# Designing a minibinder against an ArsR family transcriptional regulator

The target is a bacterial ArsR family transcriptional regulator: MRDVLYLEEIEQAEALLKPQRIEVLRRLAEPRTCTEVAALLGQTPQRVYYHVKRLVEAGLAEQVAERRVRGINEGVYQAGARSYWLSPRLVGRIGRRRVRDELSLGYLLDLVEEVQADIAALDRAAPELPSIGVSGRIRVPPEQRQRFLDELRTTLQDLFTRYGGAEGDAFKIAVACYPDHPGGEPDE

The starting minibinder is: MAKFTKKEKRLFRIFVSFGKEDRDGSAEVKNVGSYAQDFLRELGIDKDPYDMDDEDLEEAFEKIEEQ

Predicted starting complex, target first:
């Protein structure tokens, strides 16, 4: 099971984005039969199998084993990933605009303003919870620039996947990576 | 440009319909709500899908098909 699966096809979005289907998929975080999922959801095994079949056909879940239950072989299924993200490539023009806006100076200025406002409010909320700040400089050869940006994005996405659940203390992470003295040497 | 492709119209229906039904936001699925709102803004609708009633949805679906 992957940590993250990007939906690149509209058929995957159609298969996934139904509340009942997400409830079935959630119960497949661990390998289960349709009978076991049906018991957890208070539904019939036939109704669960319909949803699981659609998820498997879209590549969002898979059969990982078979199990004999009361003389009948049942498939054992598991979700394909812990979380599912809509690829900007799937959304077309709107997705391409969002990627561009995330890299724009205006987006960076808005992000910094939001962080500043949030930090200004921290002294009243939860003084016992930790905060960290990190600052540093790097040098990226031009031929490795895209690889570096992809690695940074993937690292952050992995963290958001692992800690993006509904339980626990809420933390906010904002990351900005921008040119330092364009075309020049570092000051320090 | 307000024109949408056939694929974008289909995604609009999927995202907005799901956004109406997904009250608490599903942890297993990321960024659907933002895209749903972005689609609605392209149609001039400044409303969260969750707050849309059936009449709002019908009007939005008619509007996207007219594009």
């Amino acid at each position: 099971m992957r940590d993250v699966l990007y939906l690149e096809e509209i058929e995957q979005a159609e298969a996934l984005l139904k509340p009942q289907r997400i409830e079935v998929l959630r119960r497949l975080a661990e390998p289960r039969t349709c009978t076991e999922v049906a018991a957890l959801l208070g539904q019939t095994p036939q109704r669960v199998y319909y949803h699981v079949k659609r998820l498997v056909e879209a590549g969002l879940a898979e059969q990982v084993a078979e199990r004999r239950v009361r003389g009948i072989n049942e498939g054992v299924y598991q979700a394909g990933a812990r979380s599912y993200w809509l690829s900007p490539r799937l959304v077309g023009r709107i997705g391409r605009r969002r990627v561009r806006d995330e890299l724009s100076l205006g987006y960076l200025l808005d992000l910094v303003e939001e962080v500043q406002a949030d930090i200004a409010a921290l002294d009243r909320a939860a003084p016992e919870l930790p905060s960290i700040g990190v600052s540093g400089r790097i040098r990226v050869p031009p031929e490795q620039r895209q690889r570096f940006l992809d690695e940074l994005r993937t690292t952050l996405q992995d963290l958001f996947t692992r800690y993006g659940g509904a339980e626990g203390d809420a933390f906010k992470i904002a990351v900005a990576c921008y040119p330092d003295h364009p075309g020049g040497e570092p000051d320090e | 440009m307000a024109k949408f492709t056939k694929k974008e119209k289909r995604l609009f229906r999927i995202f907005v319909s799901f956004g109406k039904e997904d009250r608490d936001g599903s942890a297993e699925v990321k960024n659907v709500g933002s895209y749903a709102q972005d689609f609605l803004r392209e149609l001039g609708i400044d409303k969260d899908p969750y707050d849309m009633d059936d009449e709002d949805l019908e009007e939005a679906f008619e509007k996207i098909e007219e594009q």

All structures and binding outcomes here are computed, not measured in experiments.

## Mutant 1

Binder K7 grazes target I10, R89 and L90, while D22 and D56 make no lasting contact. What follows from K to R at position 7, D to Y at position 22 and D to E at position 56?

Predicted affinity is higher, and this becomes the working design. R7 hydrogen-bonds to the target's L90 backbone, while Y22 lies against target P19 and I22 and hydrogen-bonds to R26. Either could explain the gain; E56 stays off the interface.

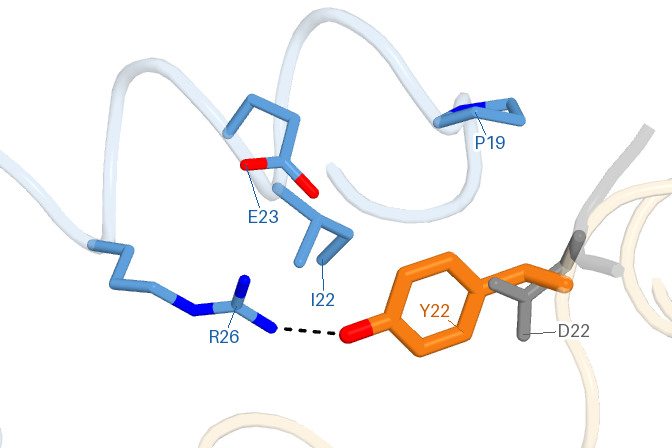
D to Y at position 22, with the old side chain gray, the new one orange and target P19, I22, E23 and R26 blue. Dashes in these pictures mark polar contacts in a single prediction; only those that persist from model to model count as bonds in the text.

## Mutant 2

Binder D38 touches target I94, while A2 and G19 have no stable partners. How do A to S at position 2, G to L at position 19 and D to A at position 38 fare?

The mutant scores above the working design and replaces it. A38 still meets target I94, S2 brushes target R96, and L19 remains unengaged. Removing a charge beside isoleucine may help, though no mutation is isolated.

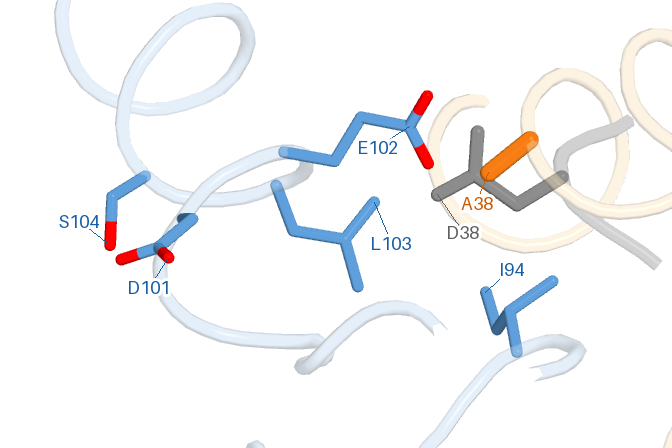
D to A at position 38, with target I94, D101, E102, L103 and S104.

## Mutant 3

Binder Y22 contacts target P19 and I22 and hydrogen-bonds to E23 and R26. Binder K30 touches target S83 and W85 and pairs backbones with Y84. What do Y to F at position 22 and K to G at position 30 do?

Predicted affinity is much lower, so neither is kept. The binder shifts, with F22 retaining only target I22 and G30 only the backbone bond. Losing the hydroxyl and the lysine's packing may both contribute.

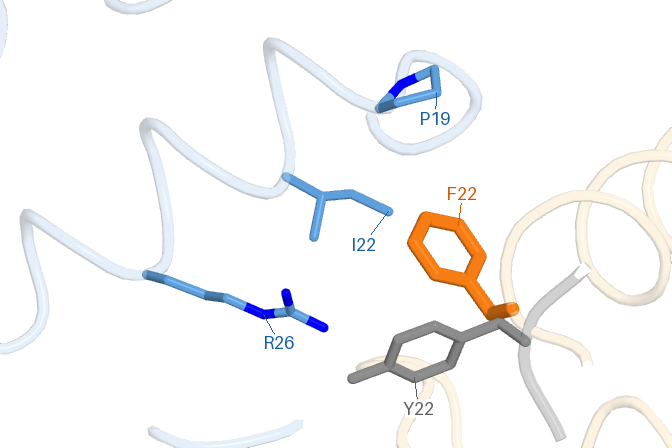
Y to F at position 22, the old binder overlaid on the new pose, with target P19, I22 and R26.

## Mutant 4

Binder M1 has a backbone hydrogen bond to target R96, and K30 lies along target S83, Y84 and W85. What about M to Y at position 1 with K to R at position 30?

The pair scores far below the working design. Y1 has no stable contact, R30 keeps target Y84 and W85 but not S83, and binder F18 and Y22 leave target P19. These scattered losses may add up, even though the charge is conserved.

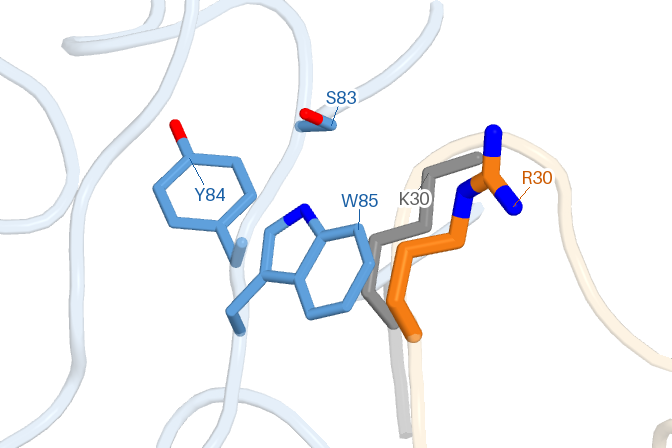
K to R at position 30, with target S83, Y84 and W85.

## Mutant 5

Binder A27 skims target R82 and S83, while E28 forms a salt bridge with target R26 and a backbone bond with Y84. How do A to E at position 27 and E to L at position 28 compare?

This mutant is predicted to bind worse and is set aside. E27 remains marginal, and L28 trades the salt bridge for packing against target I22, L25 and Y84. That apparently fails to offset contacts lost by binder L11, F15 and F18.

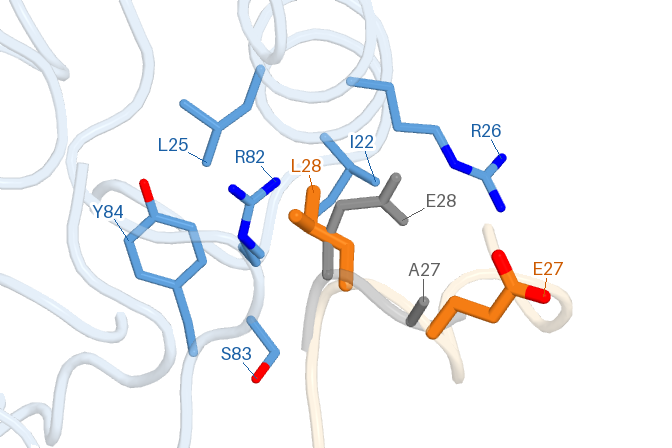
E to L at position 28 and A to E at position 27, with target I22, L25, R26 and R82 to Y84.

## Mutant 6

Binder A27, E28 and K30 line target R82 to W85, with E28 also reaching target R26. What if A to E at position 27 and E to L at position 28 come with K to G at position 30?

It too underperforms the working design in silico. L28 packs as in mutant 5, and G30 keeps the bond to target Y84 but loses S83 and W85. Binder F15 and F18 again shed contacts, suggesting a shared cause.

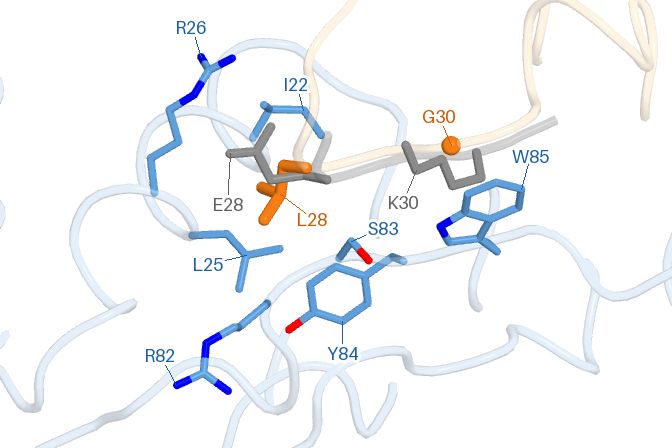
E to L at position 28 and K to G at position 30, with target I22, L25, R26 and R82 to W85.

## Mutant 7

Binder E21 grazes target P19, while N31 hydrogen-bonds to the target's L86 backbone and touches L86 and Y107. What comes of E to D at position 21 and N to F at position 31?

Predicted affinity is essentially unchanged, and the working design stays. D21 remains peripheral and F31 rests on target W85 and Y107. This packing, plus a new backbone bond from binder K30 to target L86, may compensate for the asparagine's lost bond.

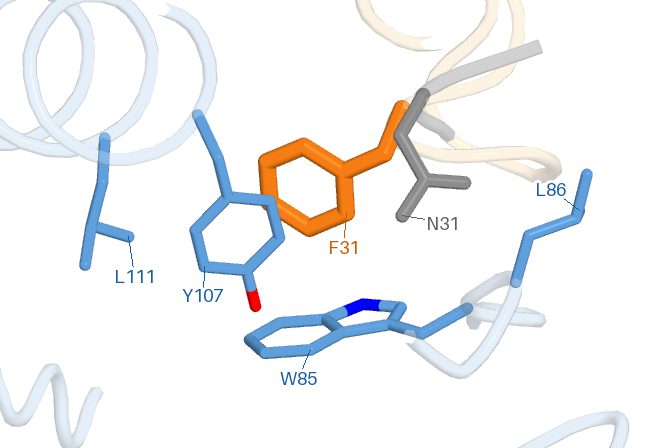
N to F at position 31, with target W85, L86, Y107 and L111.

## Mutant 8

Binder Y22 hydrogen-bonds to target E23 and R26, and E28 pairs with that same arginine. What is the effect of Y to F at position 22 and E to F at position 28?

The mutant scores below the working design. F22 keeps target P19 and I22, and F28 lies against target L25, R26, R82 and Y84. Both polar links to R26 vanish together, a plausible cost.

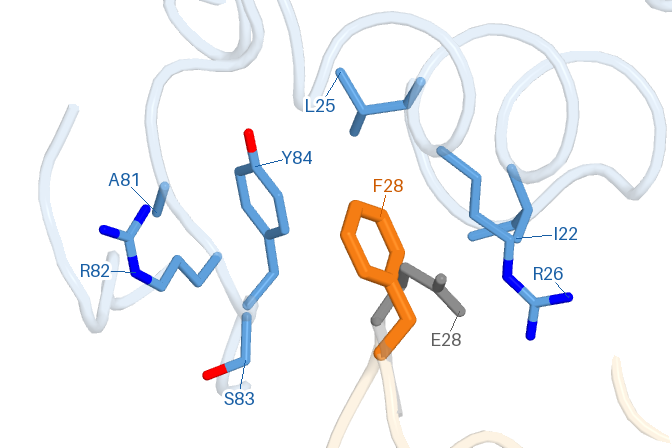
E to F at position 28, with target I22, L25, R26 and A81 to Y84.

## Mutant 9

Binder E28 pairs with target R26, and V32 nestles against target L17 and L86. How does the design respond to E to L at position 28 and V to E at position 32?

It is predicted to bind far worse, and both are dropped. L28 meets target L25 and Y84, while E32 hardly reaches target L86. The other L28 mutants suffer less, so a charge between two leucines is the likelier problem.

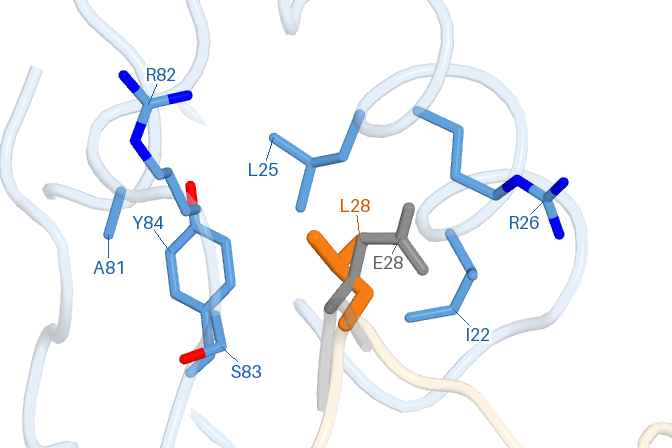
E to L at position 28, with target I22, L25, R26 and A81 to Y84.

## Mutant 10

Binder E28, K30 and N31 engage target R26, S83 to L86, and Y107. What happens with E to F at position 28, K to F at position 30 and N to G at position 31?

Predicted affinity is lower than the working design's. The rings pack widely, F28 reaching target I22 and L25 and F30 reaching target F160, but G31 loses the hydrogen bond to target L86. Glycine's flexibility and contacts lost by binder L11, F15 and F18 may outweigh the additions.

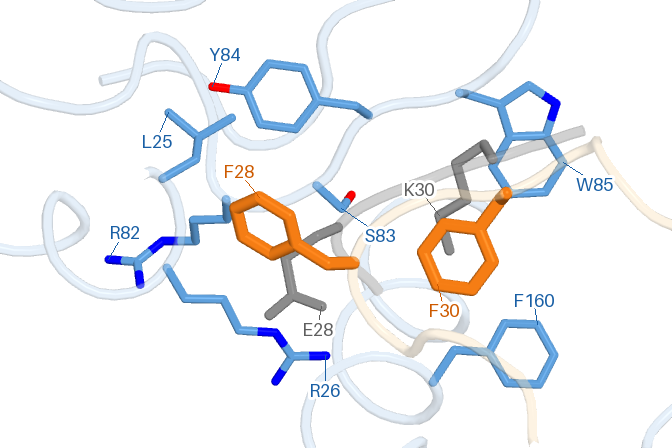
E to F at position 28 and K to F at position 30, the old binder overlaid on the new pose, with target L25, R26, R82 to W85 and F160.

## Mutant 11

Binder E21 skims target P19, K30 pairs backbones with target Y84, and A38 touches target I94. Where do E to D at position 21, K to P at position 30 and A to D at position 38 lead?

The mutant greatly underperforms in silico and is discarded. None of the new residues holds a contact. Proline lacks the amide hydrogen used in backbone pairing, and aspartate returns a charge to the I94 region, so both are suspects.

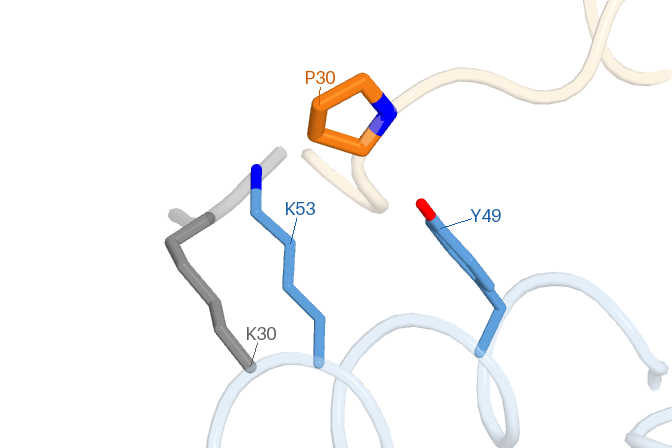
K to P at position 30, the old binder overlaid on the new pose, with target Y49 and K53.

## Mutant 12

Binder Y22 spans target P19, I22, E23 and R26, and A38 meets target I94. What results from Y to I at position 22 and A to L at position 38?

This pair scores below the working design. L38 preserves its contact, but the new isoleucine has no stable partner, probably because it lacks tyrosine's reach and hydroxyl.

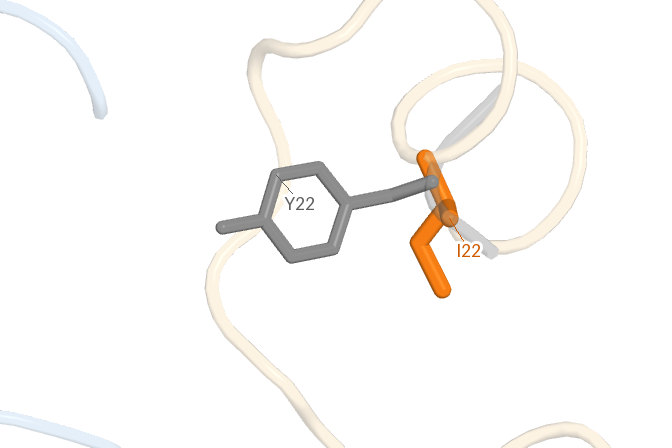
Y to I at position 22, the old binder overlaid on the new pose, with no target residue near enough to draw.

## Mutant 13

Binder N31 bonds to the target's L86 backbone, while A38 and F39 touch target I94. How do N to S at position 31, A to E at position 38 and F to Y at position 39 fare?

Predicted affinity is far lower, and none is retained. The binder cannot be placed reliably, so contacts offer no explanation. Added polarity near target I94 is one possibility.

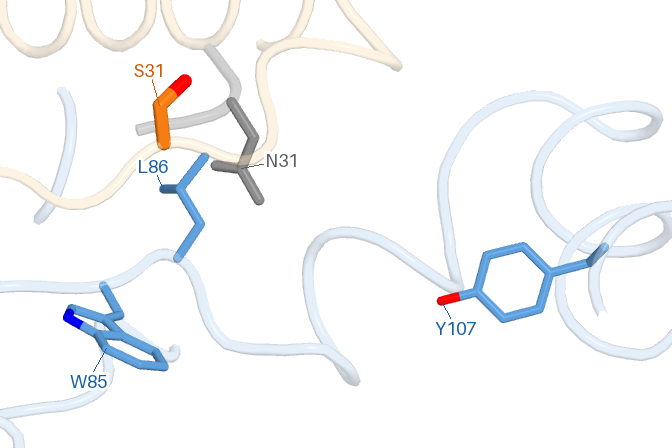
N to S at position 31, with target W85, L86 and Y107.

## Mutant 14

Binder E28 holds target R26 and the Y84 backbone, while G33 has no regular partner. What do E to F at position 28 and G to A at position 33 bring?

The mutant outperforms the working design in silico and takes its place. The binder shifts, and F28 gives up both polar links to settle among target L16, L17, I22, Y84 and W85. A33 makes no lasting contact but may steady its helix. Earlier F28 mutants score below their parent with the ring nearer target L25 and R26, so the gain may depend on this hydrophobic placement and the accompanying residues.

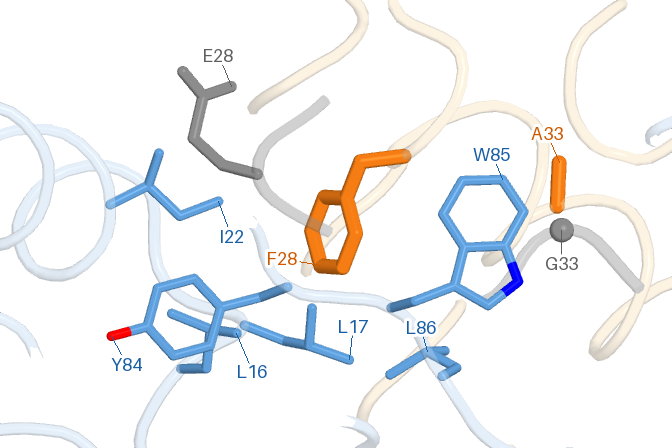
E to F at position 28 and G to A at position 33, the old binder overlaid on the new pose, with target L16, L17, I22 and Y84 to L86.

## Mutant 15

Binder R7 contacts target I10 and L90, F28 covers its hydrophobic patch, and V32 meets target L17 and L86. What follows from R to K at position 7, F to P at position 28 and V to S at position 32?

It is predicted to bind much worse than the working design. In a shifted pose, K7 still bonds to the target's L90 backbone, but P28 and S32 only brush the target. Lost hydrophobic packing is the likely reason.

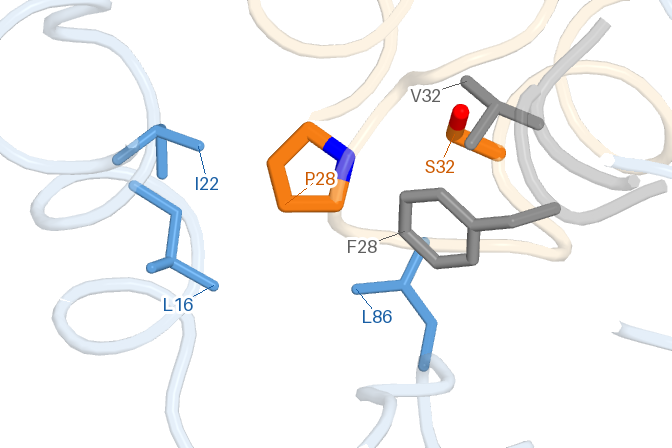
F to P at position 28 and V to S at position 32, the old binder overlaid on the new pose, with target L16, I22 and L86.

## Mutant 16

Binder F28 occupies the patch around target L17, Y35 touches target L86, P88 and V91, and R41 sits near the like-charged target R98. What about F to D at position 28, Y to I at position 35 and R to W at position 41?

The trio scores far below the working design. D28 makes only a backbone bond with target Y84, I35 loses target P88 and the hydrogen bond to L86, and W41 scarcely meets R98. Any relief from repulsion seems too small to repay the lost aromatic contacts.

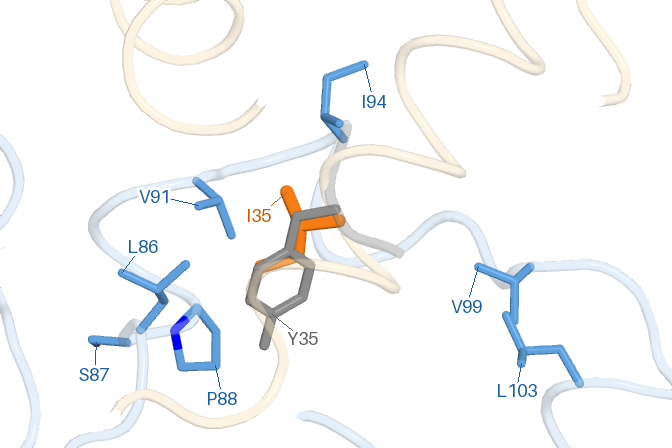
Y to I at position 35, with target residues including L86, P88, V91 and I94.

## Mutant 17

Binder Y22 engages target P19, I22, E23 and R26, while N31 contacts target W85 and the L86 backbone. What is the effect of Y to D at position 22 and N to G at position 31?

Predicted affinity is sharply lower, so neither carries forward. The binder moves, leaving D22 just grazing target P19 and G31 just grazing target L86. Removing packing and hydrogen bonds at both sites probably explains the drop.

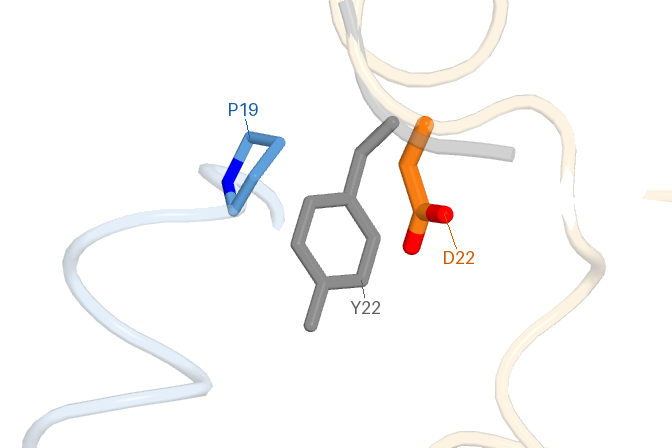
Y to D at position 22, the old binder overlaid on the new pose, with target P19.

## Mutant 18

Binder I14 fits against target I10, E14 and L17, and E21 touches target P19. How do I to Y at position 14 and E to M at position 21 compare?

They underperform the working design by a wide margin in silico. The pose changes, with Y14 keeping only target L17 and M21 touching target P19 and E23. Tyrosine may be too bulky for the isoleucine's site.

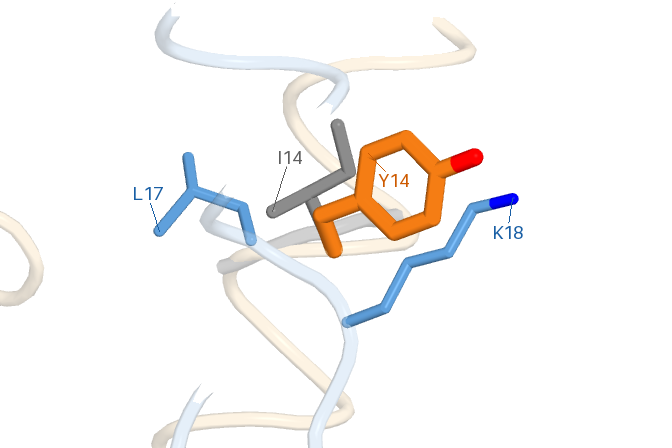
I to Y at position 14, the old binder overlaid on the new pose, with target L17 and K18.

## What the predictions favor

The best design is mutant 14, which also carries the mutations of mutants 1 and 2 and is predicted to bind far better than the start: MSKFTKREKRLFRIFVSFLKEYRDGSAFVKNVASYAQAFLRELGIDKDPYDMDDEELEEAFEKIEEQ

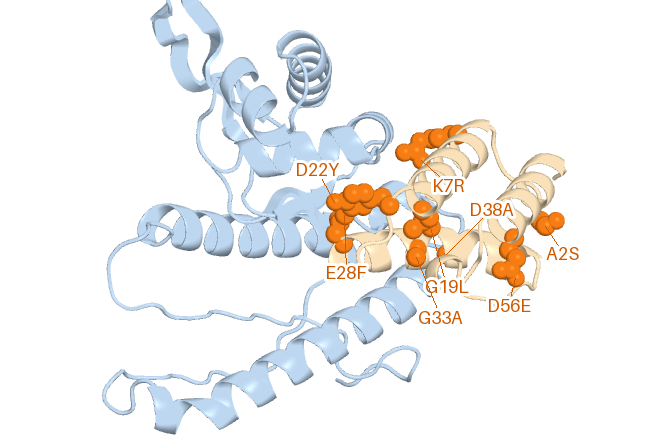
The final complex, with the target pale blue, the binder pale orange and side chains that differ from the start as orange spheres.

The predictions favor a hydrophobic binding face. On the binder's first helix, L11, I14, F15 and F18 cover target I10, L17, I22, L86 and L90. On the second, F28 and V32 close around target L17, while Y35 and F39 extend the packing across target L86, V91 and I94. The preferred choices are compact aliphatic side chains at binder positions 14 and 32, tyrosine at 35, alanine at 38, and phenylalanine at 28 when accompanied by A33 and Y22.

Around that face, the favored side chains make polar links. Binder Y22 both packs and hydrogen-bonds to target E23 and R26, binder R10 and D24 pair with target E14 and R26, and binder R7, N31 and Y35 bond to the target backbone. Position 31 also appears to tolerate phenylalanine.

The predictions disfavor mutants with acidic residues at binder positions 32 or 38, proline at 28 or 30, glycine at 31, a bulky ring at 14, or any of the tested replacements for Y22 or K30. Since the mutations always come in groups, these preferences are inferences, and extra packing at one position is no guarantee of higher predicted affinity.